The target is an ECF-subfamily sigma-24 subunit of RNA polymerase: MTCDEFSTRIVAMMQTLYRISYTQLSQSCDRDEAVQECLYKAWKKRHQLKDEHYMQTWVIRILINECHNIQRKKGRELPLNEVPERVVPKDANLELHDALFSIDETLRMPIILHYIEGFSIGEISKILRCPQGTVKSRMLRGRQKLKIILSEEVKLPCEI

The starting design is a 63-residue minibinder: MTKIEILKEILKRRGVSPGAAWLIEDLLYDQLIEVDENKDEEAAEKVFEKAEKMIDFFKKLLQ

The two are predicted to dock like this:
């Protein structure tokens, strides 16, 4: 793949990269940082891509890792008593965006990749480096949690 | 028309992608079944408000 072809394909992925970052990072500056670092690393490591058919899944995996890096960095920098800059109140009318942020990332990401971005289970398995059965189970568990969060009524505890 | 059938028509009219439409239907299914069984129009309106917010989220995200 030529440098011009690589750059053209990267530019074509920008909306996908930002959409994925939007579901992972609440601050626009963090999303910009993740995407920029992803592009830098994809360019720096471009010779490691042996098969150009896998470029999209490869670049998205880099982005996801950058989102994790930012999340870990912010977790280390937050004082225990400090209120998060983005406070999303839990109310009966939670939007899907807020609900997605409230579930664990390991459940959220397969849902985003499959239902929003249109990736197959096989492609998601490659992106996330986990078995297809794990992708399916995470999607099921994630949808179940979203159903609970998006309900107006709190279900009784599982004791009965 | 059932509330589920109404939701499907809204999603089609709003041009929601197949994957997103399926997800919205799945997330709201049990609530809409319950609303139909109870004939609770006020609760139905609240569920459709949730649906509209979900649709707005996808339209904003995919732009």
């Amino acid at each position: 793949m030529t440098c011009d072809e690589f750059s053209t394909r990267i530019v074509a992925m920008m909306q996908t990269l930002y959409r994925i970052s939007y579901t992972q990072l609440s601050q626009s500056c963090d999303r910009d940082e993740a995407v920029q670092e992803c592009l830098y690393k994809a360019w720096k490591k471009r010779h490691q891509l042996k098969d150009e058919h896998y470029m999209q899944t490869w670049v998205i995996r880099i982005l996801i890792n950058e989102c994790h890096n930012i999340q870990r960095k912010k977790g280390r920098e937050l004082p225990l008593n400090e209120v998060p800059e983005r406070v999303v109140p839990k109310d009966a009318n939670l939007e899907l965006h807020d609900a997605l942020f409230s579930i664990d990332e390991t459940l959220r990401m397969p849902i985003i990749l499959h239902y929003i971005e249109g990736f197959s289970i096989g492609e998601i398995s490659k992106i996330l480096r986990c078995p297809q059965g794990t992708v399916k189970s995470r999607m099921l568990r994630g949808r179940q949690k979203l159903k609970i969060i998006l309900s107006e009524e709190v279900k009784l505890p599982c004791e009965i | 028309m059932t509330k589920i059938e109404i939701l499907k028509e809204i999603l089609k009219r709003r041009g929601v992608s197949p994957g997103a439409a399926w997800l919205i239907e799945d997330l709201l299914y049990d609530q809409l079944i319950e609303v139909d069984e109870n004939k609770d129009e006020e609760a139905a309106e609240k569920v459709f408000e949730k649906a509209e917010k979900m649709i707005d989220f996808f339209k904003k995200l995919l732009q």

The site is mostly helical. Binder helix 2 meets target Tyr115, Arg143 and Lys147, while helix 3 covers a hydrophobic patch around target Leu96, Ile116 and Leu150. All structures and binding effects here are model predictions, so experiments might disagree.

What do L23I, L27A, K53E and L62Q do together? Binder Leu23 rests on target Tyr115, Leu27 on target Leu146 and Leu150, and Leu62 on target Arg19, while Lys53 grazes target Glu95. Predicted affinity decreases sharply, with no reliable pose. Lost hydrophobic packing and an acid facing Glu95 may both contribute.

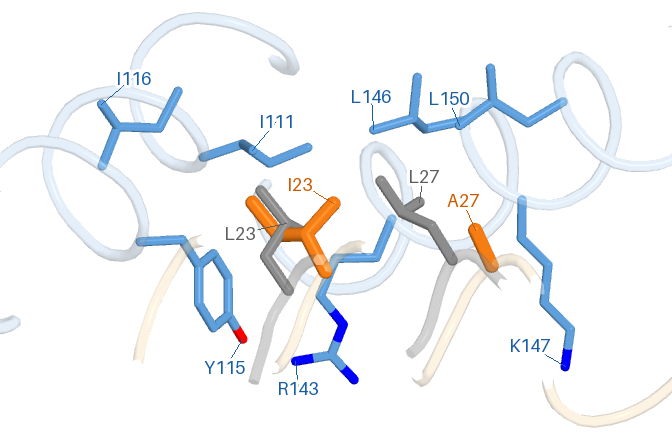
L27A and L23I near target Tyr115, Arg143 and Leu150, with old side chains gray, new ones orange and target residues blue. In every panel, a dashed line is a polar contact in that particular model; the discussion ignores those that don't recur across predictions.

How about A20V, F57L, K60E and Q63L? The backbones of binder Ala20 and Gln63 hydrogen-bond to target Tyr115 and Gln15 respectively, Phe57 contacts target Tyr22, Leu96, His97 and Leu100, and Lys60 has no steady partner. This candidate is a much poorer predicted binder and cannot be placed confidently. Leucine may underfill the ring's space.

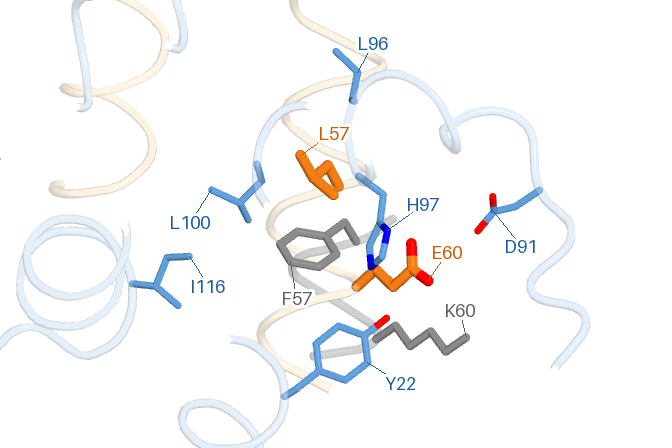
F57L and K60E near target Tyr22, Leu96 and His97.

What follows from L27I, F57Y, F58R and Q63E? Three positions are familiar, and binder Phe58 lies against target Leu96 and Ile116. Computed binding goes down steeply. Arg58 finds no lasting contact and binder Leu61 loses target Ile116, suggesting that a charge suits this hydrophobic patch badly.

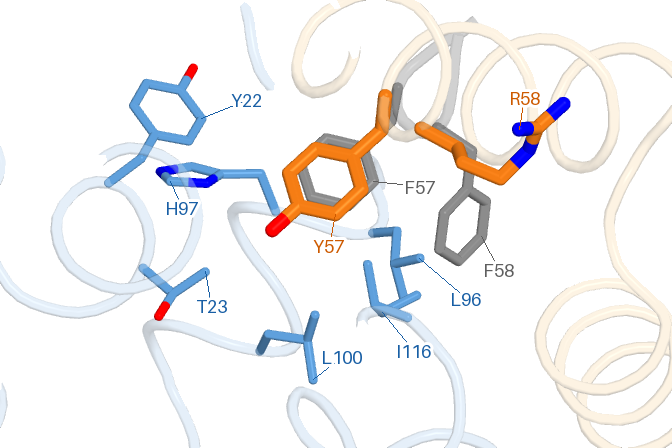
F57Y and F58R beside target Leu96, His97 and Ile116.

What if the edits are A20E, D26N, K53R and F58H? Binder Asp26 forms salt bridges with target Arg143 and Lys147, while Ala20, Lys53 and Phe58 sit as before. The candidate comes out far behind in the prediction, its pose uncertain. Neutralizing Asp26 and making ring 58 more polar are both plausible causes.

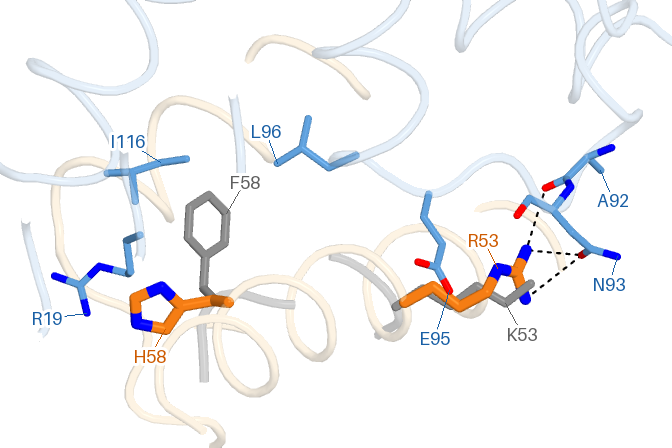
K53R and F58H near target Glu95, Leu96 and Ile116.

How do K53R and F57Y fare as a pair? Binder Lys53 only brushes target Asn93 and Glu95, and Phe57 packs without hydrogen bonding. Predicted affinity is higher, and this replaces the start as the working design. Binder Arg53 and Lys50 both gain salt bridges to target Glu95. Tyr57 gives up target Tyr22 and Leu100 but stays on Leu96 and His97, hydrogen-bonding to the latter. These polar links probably explain the gain, though neither edit is tested alone. Both appeared in earlier losing candidates, where companion edits may have masked their value.

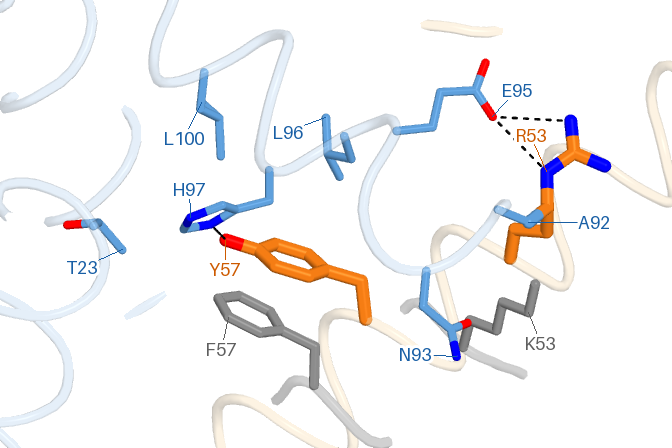
F57Y and K53R beside target Glu95, Leu96 and His97.

What happens with I10E, W22R, D26I and K60F? Binder Trp22 leans on target Tyr115 and Arg143, Asp26 holds its salt bridges, and Ile10 and Lys60 make no steady contact. Computed binding is about level, so the working design stays. Arg22 keeps target Tyr115, Ile26 packs against Tyr115 and Arg143, and Phe60 grazes target Tyr22. Binder Lys50 loses target Glu95, but binder Asp30 now pairs with target Lys147, perhaps covering for Asp26.

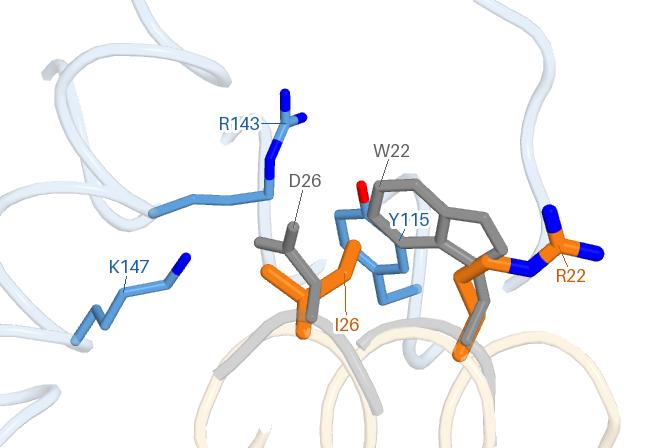
D26I and W22R beside target Tyr115, Arg143 and Lys147.

And D26E with A43L? The first lengthens the binder acid that bridges target Arg143 and Lys147, and the second replaces an alanine with no steady contact. Predicted affinity is lower. Leu43 reaches target Val154, but Glu26 holds only Lys147, so the shorter aspartate may fit the two basic residues better.

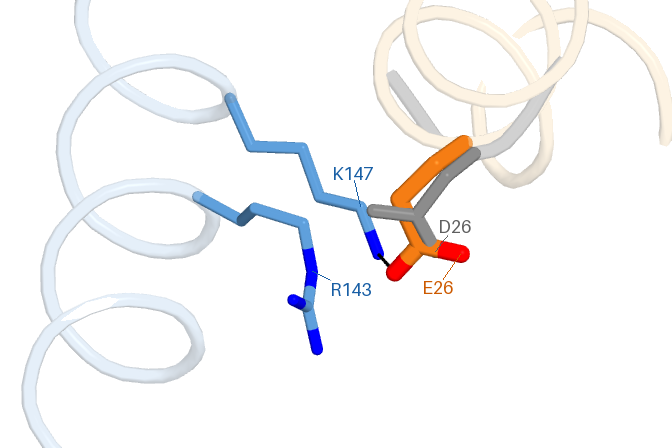
D26E beside target Arg143 and Lys147.

What comes of L23I, D56N, Y57K and K60A? Binder Leu23 touches target Tyr115 and Arg143, Tyr57 engages target Leu96 and His97, and the other two lack steady partners. This is a far poorer predicted binder with no dependable pose. Losing the ring at 57 and branching near the backbone at 23 could each spoil packing.

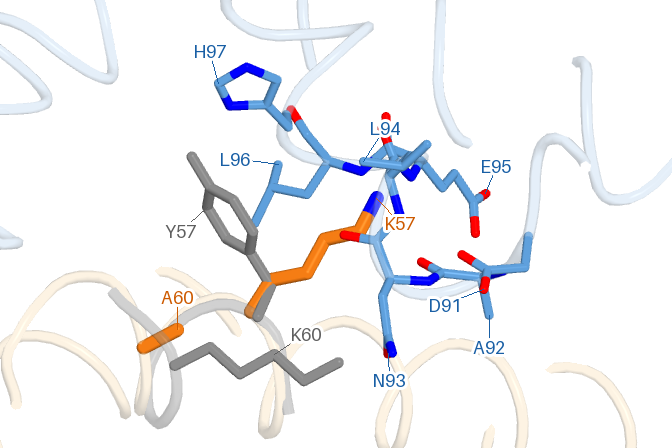
Y57K and K60A, overlaid on the working design's pose, near target Glu95, Leu96 and His97.

How does D26G combine with M54W? Binder Asp26 supplies salt bridges, and Met54 nestles against target Leu96 and Leu150. Computed binding goes far down, leaving the pose unresolved. Tryptophan may be too bulky, while glycine removes the charge and tends to loosen helices.

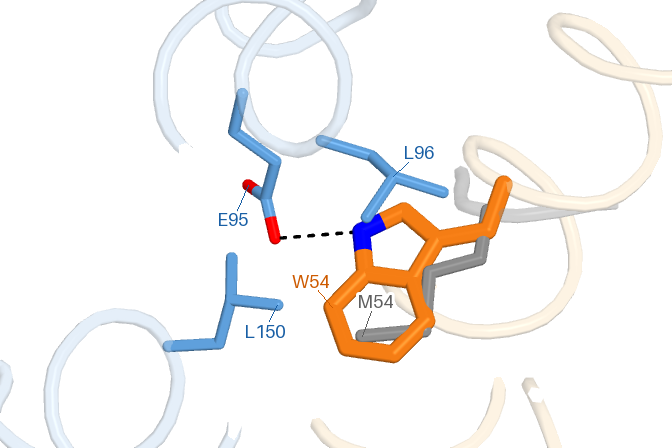
M54W near target Glu95, Leu96 and Leu150.

What about M54P and D56E? Of these binder residues, only Met54 steadily touches the target, at the same two leucines. Predicted affinity decreases greatly, and no clear pose emerges. Proline lacks the backbone hydrogen that a helix needs and probably disrupts helix 3.

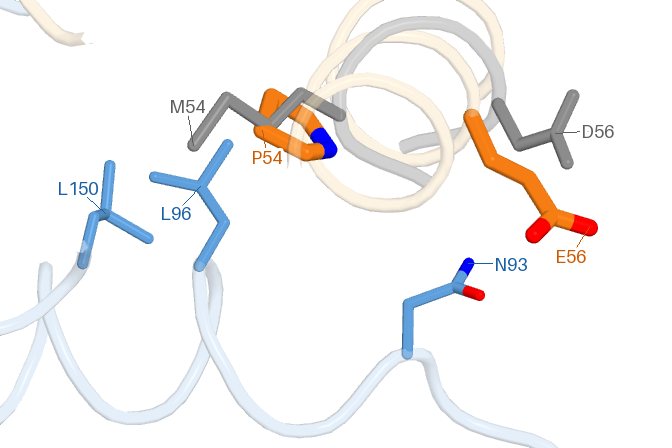
M54P and D56E near target Asn93, Leu96 and Leu150.

Where do Q31F, R53E, Y57F and F58S lead? Binder Gln31 hydrogen-bonds to target Ser151, Arg53 pairs with target Glu95, and both rings cover target Leu96. The candidate comes out far behind in the prediction. Phe31 packs against target Leu150 and Ser151, and Phe57 regains its original contacts. However, Glu53 sits near the like-charged target Glu153 and Ser58 holds nothing, so repulsion and lost packing are likely costs.

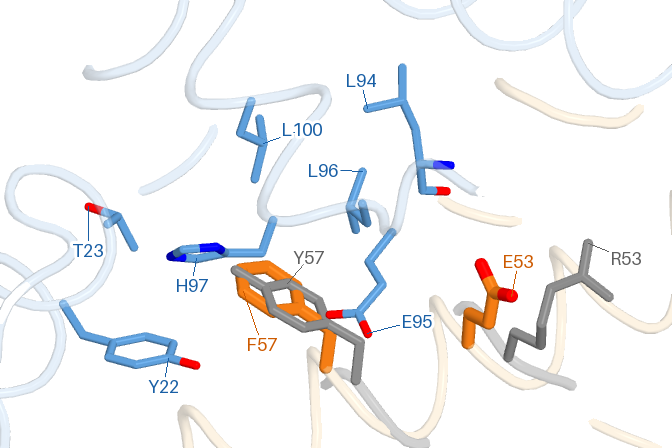
Y57F and R53E beside target Glu95, Leu96 and His97.

What is the effect of W22R, E34R, A43L and K46R? Only binder Trp22 has steady contacts, with target Tyr115 and Arg143. This is a better predicted binder, and all four edits join the working design. Arg46 forms a salt bridge with target Glu152, Leu43 packs against that residue, and binder Gln31 hydrogen-bonds to its backbone. Arg22 keeps Tyr115, Arg34 stays free, and binder Leu23 gains target Ile111. The grip on the Glu152 loop seems the likeliest reason, though no edit is isolated.

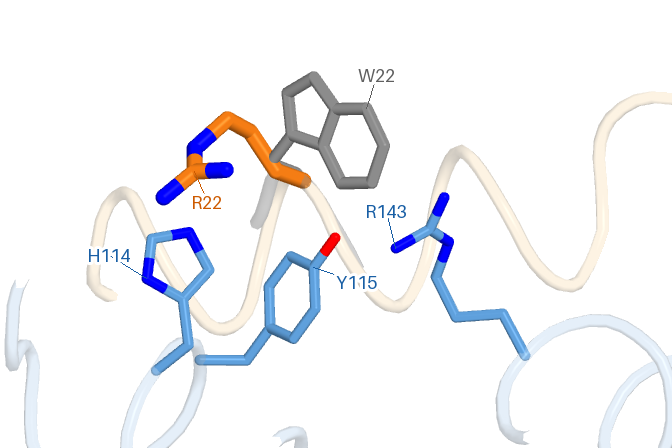
W22R beside target His114, Tyr115 and Arg143.

How do D26S, L27Y, Q31L and M54W fare? Binder Asp26 and Leu27 both meet target Arg143, Gln31 holds the target's Glu152 loop, and Met54 touches target Leu96 and Leu150. Predicted affinity is much lower, with no trustworthy pose. Two larger rings may crowd the interface just as polar links are removed.

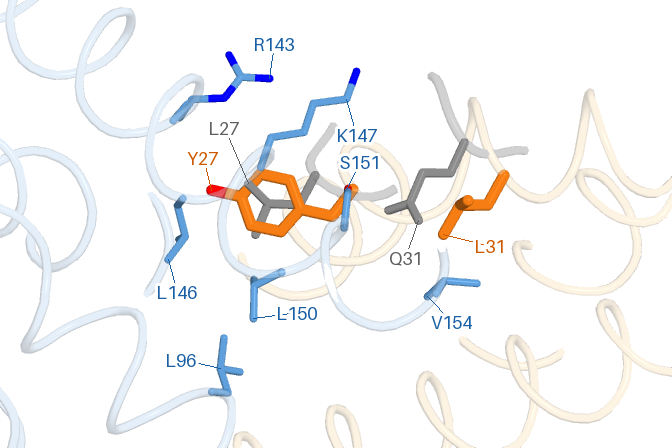
L27Y and Q31L near target Arg143, Leu146 and Ser151.

What do G19F and L23A change? Binder Gly19 skims target Tyr115, while Leu23 sits among target Ile111, Tyr115 and Arg143. Computed binding goes down sharply, and the placement is uncertain. Alanine probably leaves a gap, though the added phenylalanine could also clash.

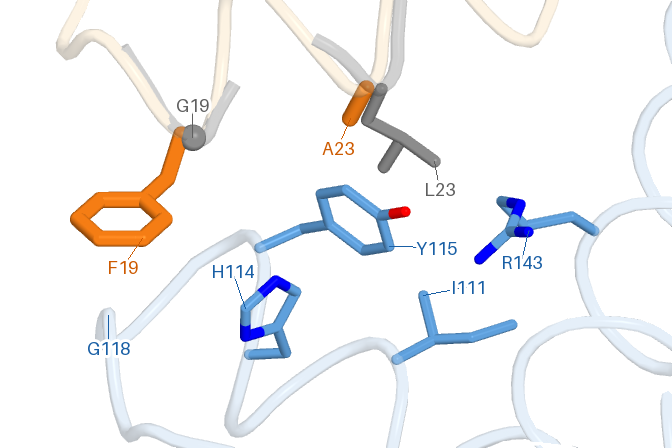
L23A and G19F near target Ile111, Tyr115 and Arg143.

And R22L with R34M? Binder Arg22 rests on target Tyr115, and Arg34 has no steady partner. Predicted affinity is essentially unchanged, and neither edit is kept. Leu22 still touches Tyr115, Met34 grazes target Val154, and binder Lys60 gains a salt bridge to target Asp91 without evident benefit. Position 22 seems to accept varied side chains.

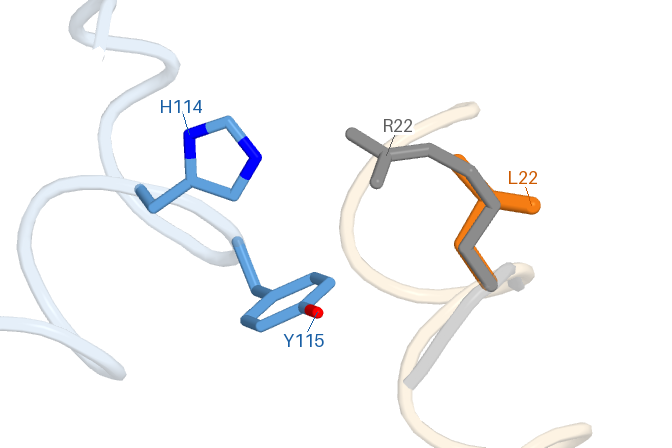
R22L beside target His114 and Tyr115.

What results from R53Q, Y57F, L61M and Q63A? Binder Arg53 pairs with target Glu95, Tyr57 hydrogen-bonds to target His97, Leu61 contacts target Arg19, Tyr22 and Ile116, and Gln63 brushes target Gln15. In the prediction, this candidate comes out far behind. Met61 keeps the same neighbours, but the salt bridge at 53 and hydrogen bond at 57 vanish, as does binder Arg46's bridge to target Glu152. Packing alone apparently cannot replace those links.

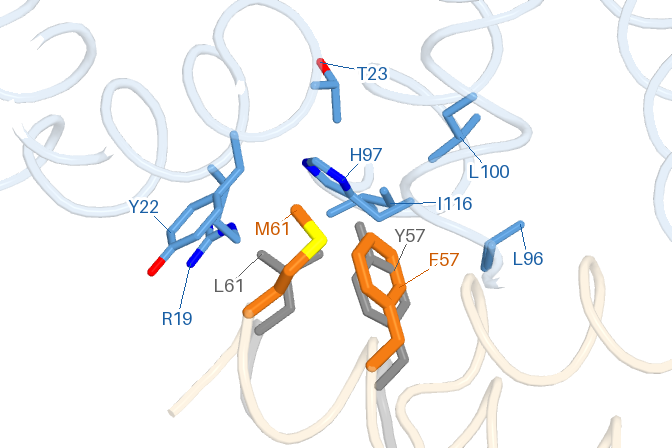
Y57F and L61M beside target Arg19, Tyr22 and His97.

What if L23Y accompanies R46F? Binder Leu23 lies against target Ile111, Tyr115 and Arg143, and Arg46 pairs with target Glu152. The result is a much poorer predicted binder without a settled pose. Tyrosine may overfill the space at 23, and phenylalanine cannot form a salt bridge.

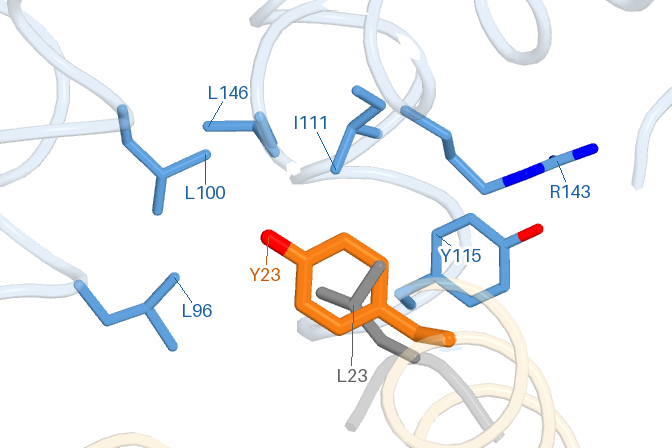
L23Y near target Ile111, Tyr115 and Arg143.

How about A20M, Q31L, R34H and D40F? Binder Ala20 and Gln31 hydrogen-bond to the target backbone at Tyr115 and Glu152 respectively, while the others lack steady contacts. Predicted affinity decreases steeply, and no pose is convincing. Methionine may obstruct the close backbone approach, and leucine lacks glutamine's polar amide.

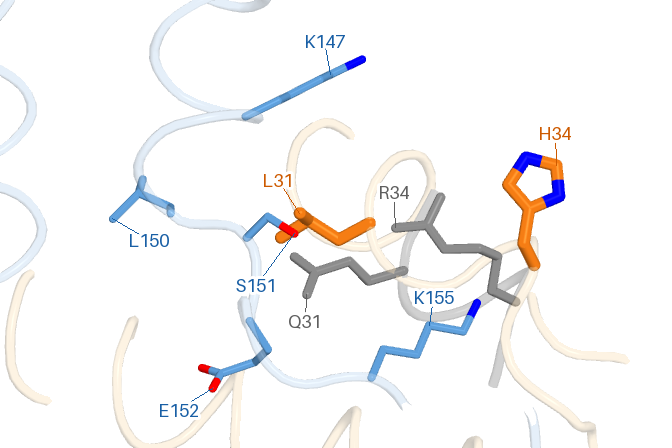
Q31L and R34H, overlaid on the working design's pose, near target Ser151 and Glu152.

What do D30Q, Q31N, R46N and F58W bring? Binder Asp30 grazes target Lys147, Gln31 and Arg46 hold target Glu152, and Phe58 covers target Leu96 and Ile116. Computed binding goes far down, with no reliable placement. The shorter asparagines may not reach the loop, and tryptophan may be too large.

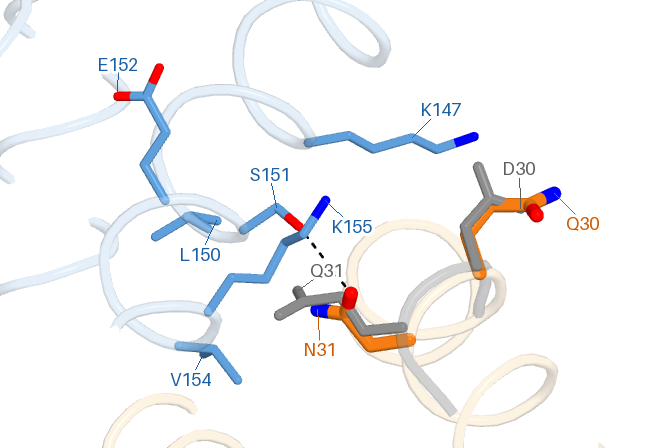
Q31N and D30Q near target Lys147, Ser151 and Glu152.

Which design is best overall? It carries W22R, E34R, A43L, K46R, K53R and F57Y, has a confidently modelled interface, and is a far better predicted binder than the start: MTKIEILKEILKRRGVSPGAARLIEDLLYDQLIRVDENKDEELAERVFEKAERMIDYFKKLLQ

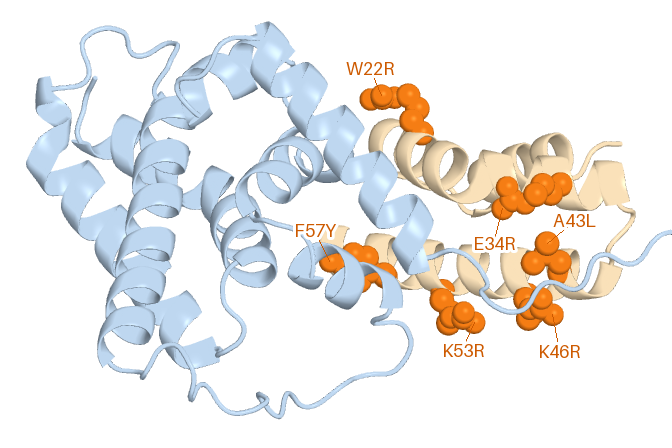
The whole final complex, with the target pale blue, the binder pale orange and side chains that differ from the start as orange spheres.

What does this target want from a binder? The predictions favor a closely fitted hydrophobic centre: binder Leu23 against target Ile111 and Tyr115, Leu27 against target Leu146, and Met54 and Phe58 around target Leu96. They also favor a small Ala20 where the two backbones meet. Every candidate that changes one of these positions is a much poorer predicted binder, although each carries other edits too.

Around that centre, the predictions favor matched polar groups: binder Tyr57 for target His97, Arg53 and Lys50 for target Glu95, and Arg46 and Gln31 for target Glu152. Binder Asp26 suits target Arg143 and Lys147, though isoleucine is tolerated in a candidate where Asp30 takes over Lys147. Binder position 22 accepts tryptophan, arginine or leucine. The changes to avoid, by these predictions, are resizing the central side chains, putting a polar or charged residue at 58 or an acid at 53, and placing proline within helix 3.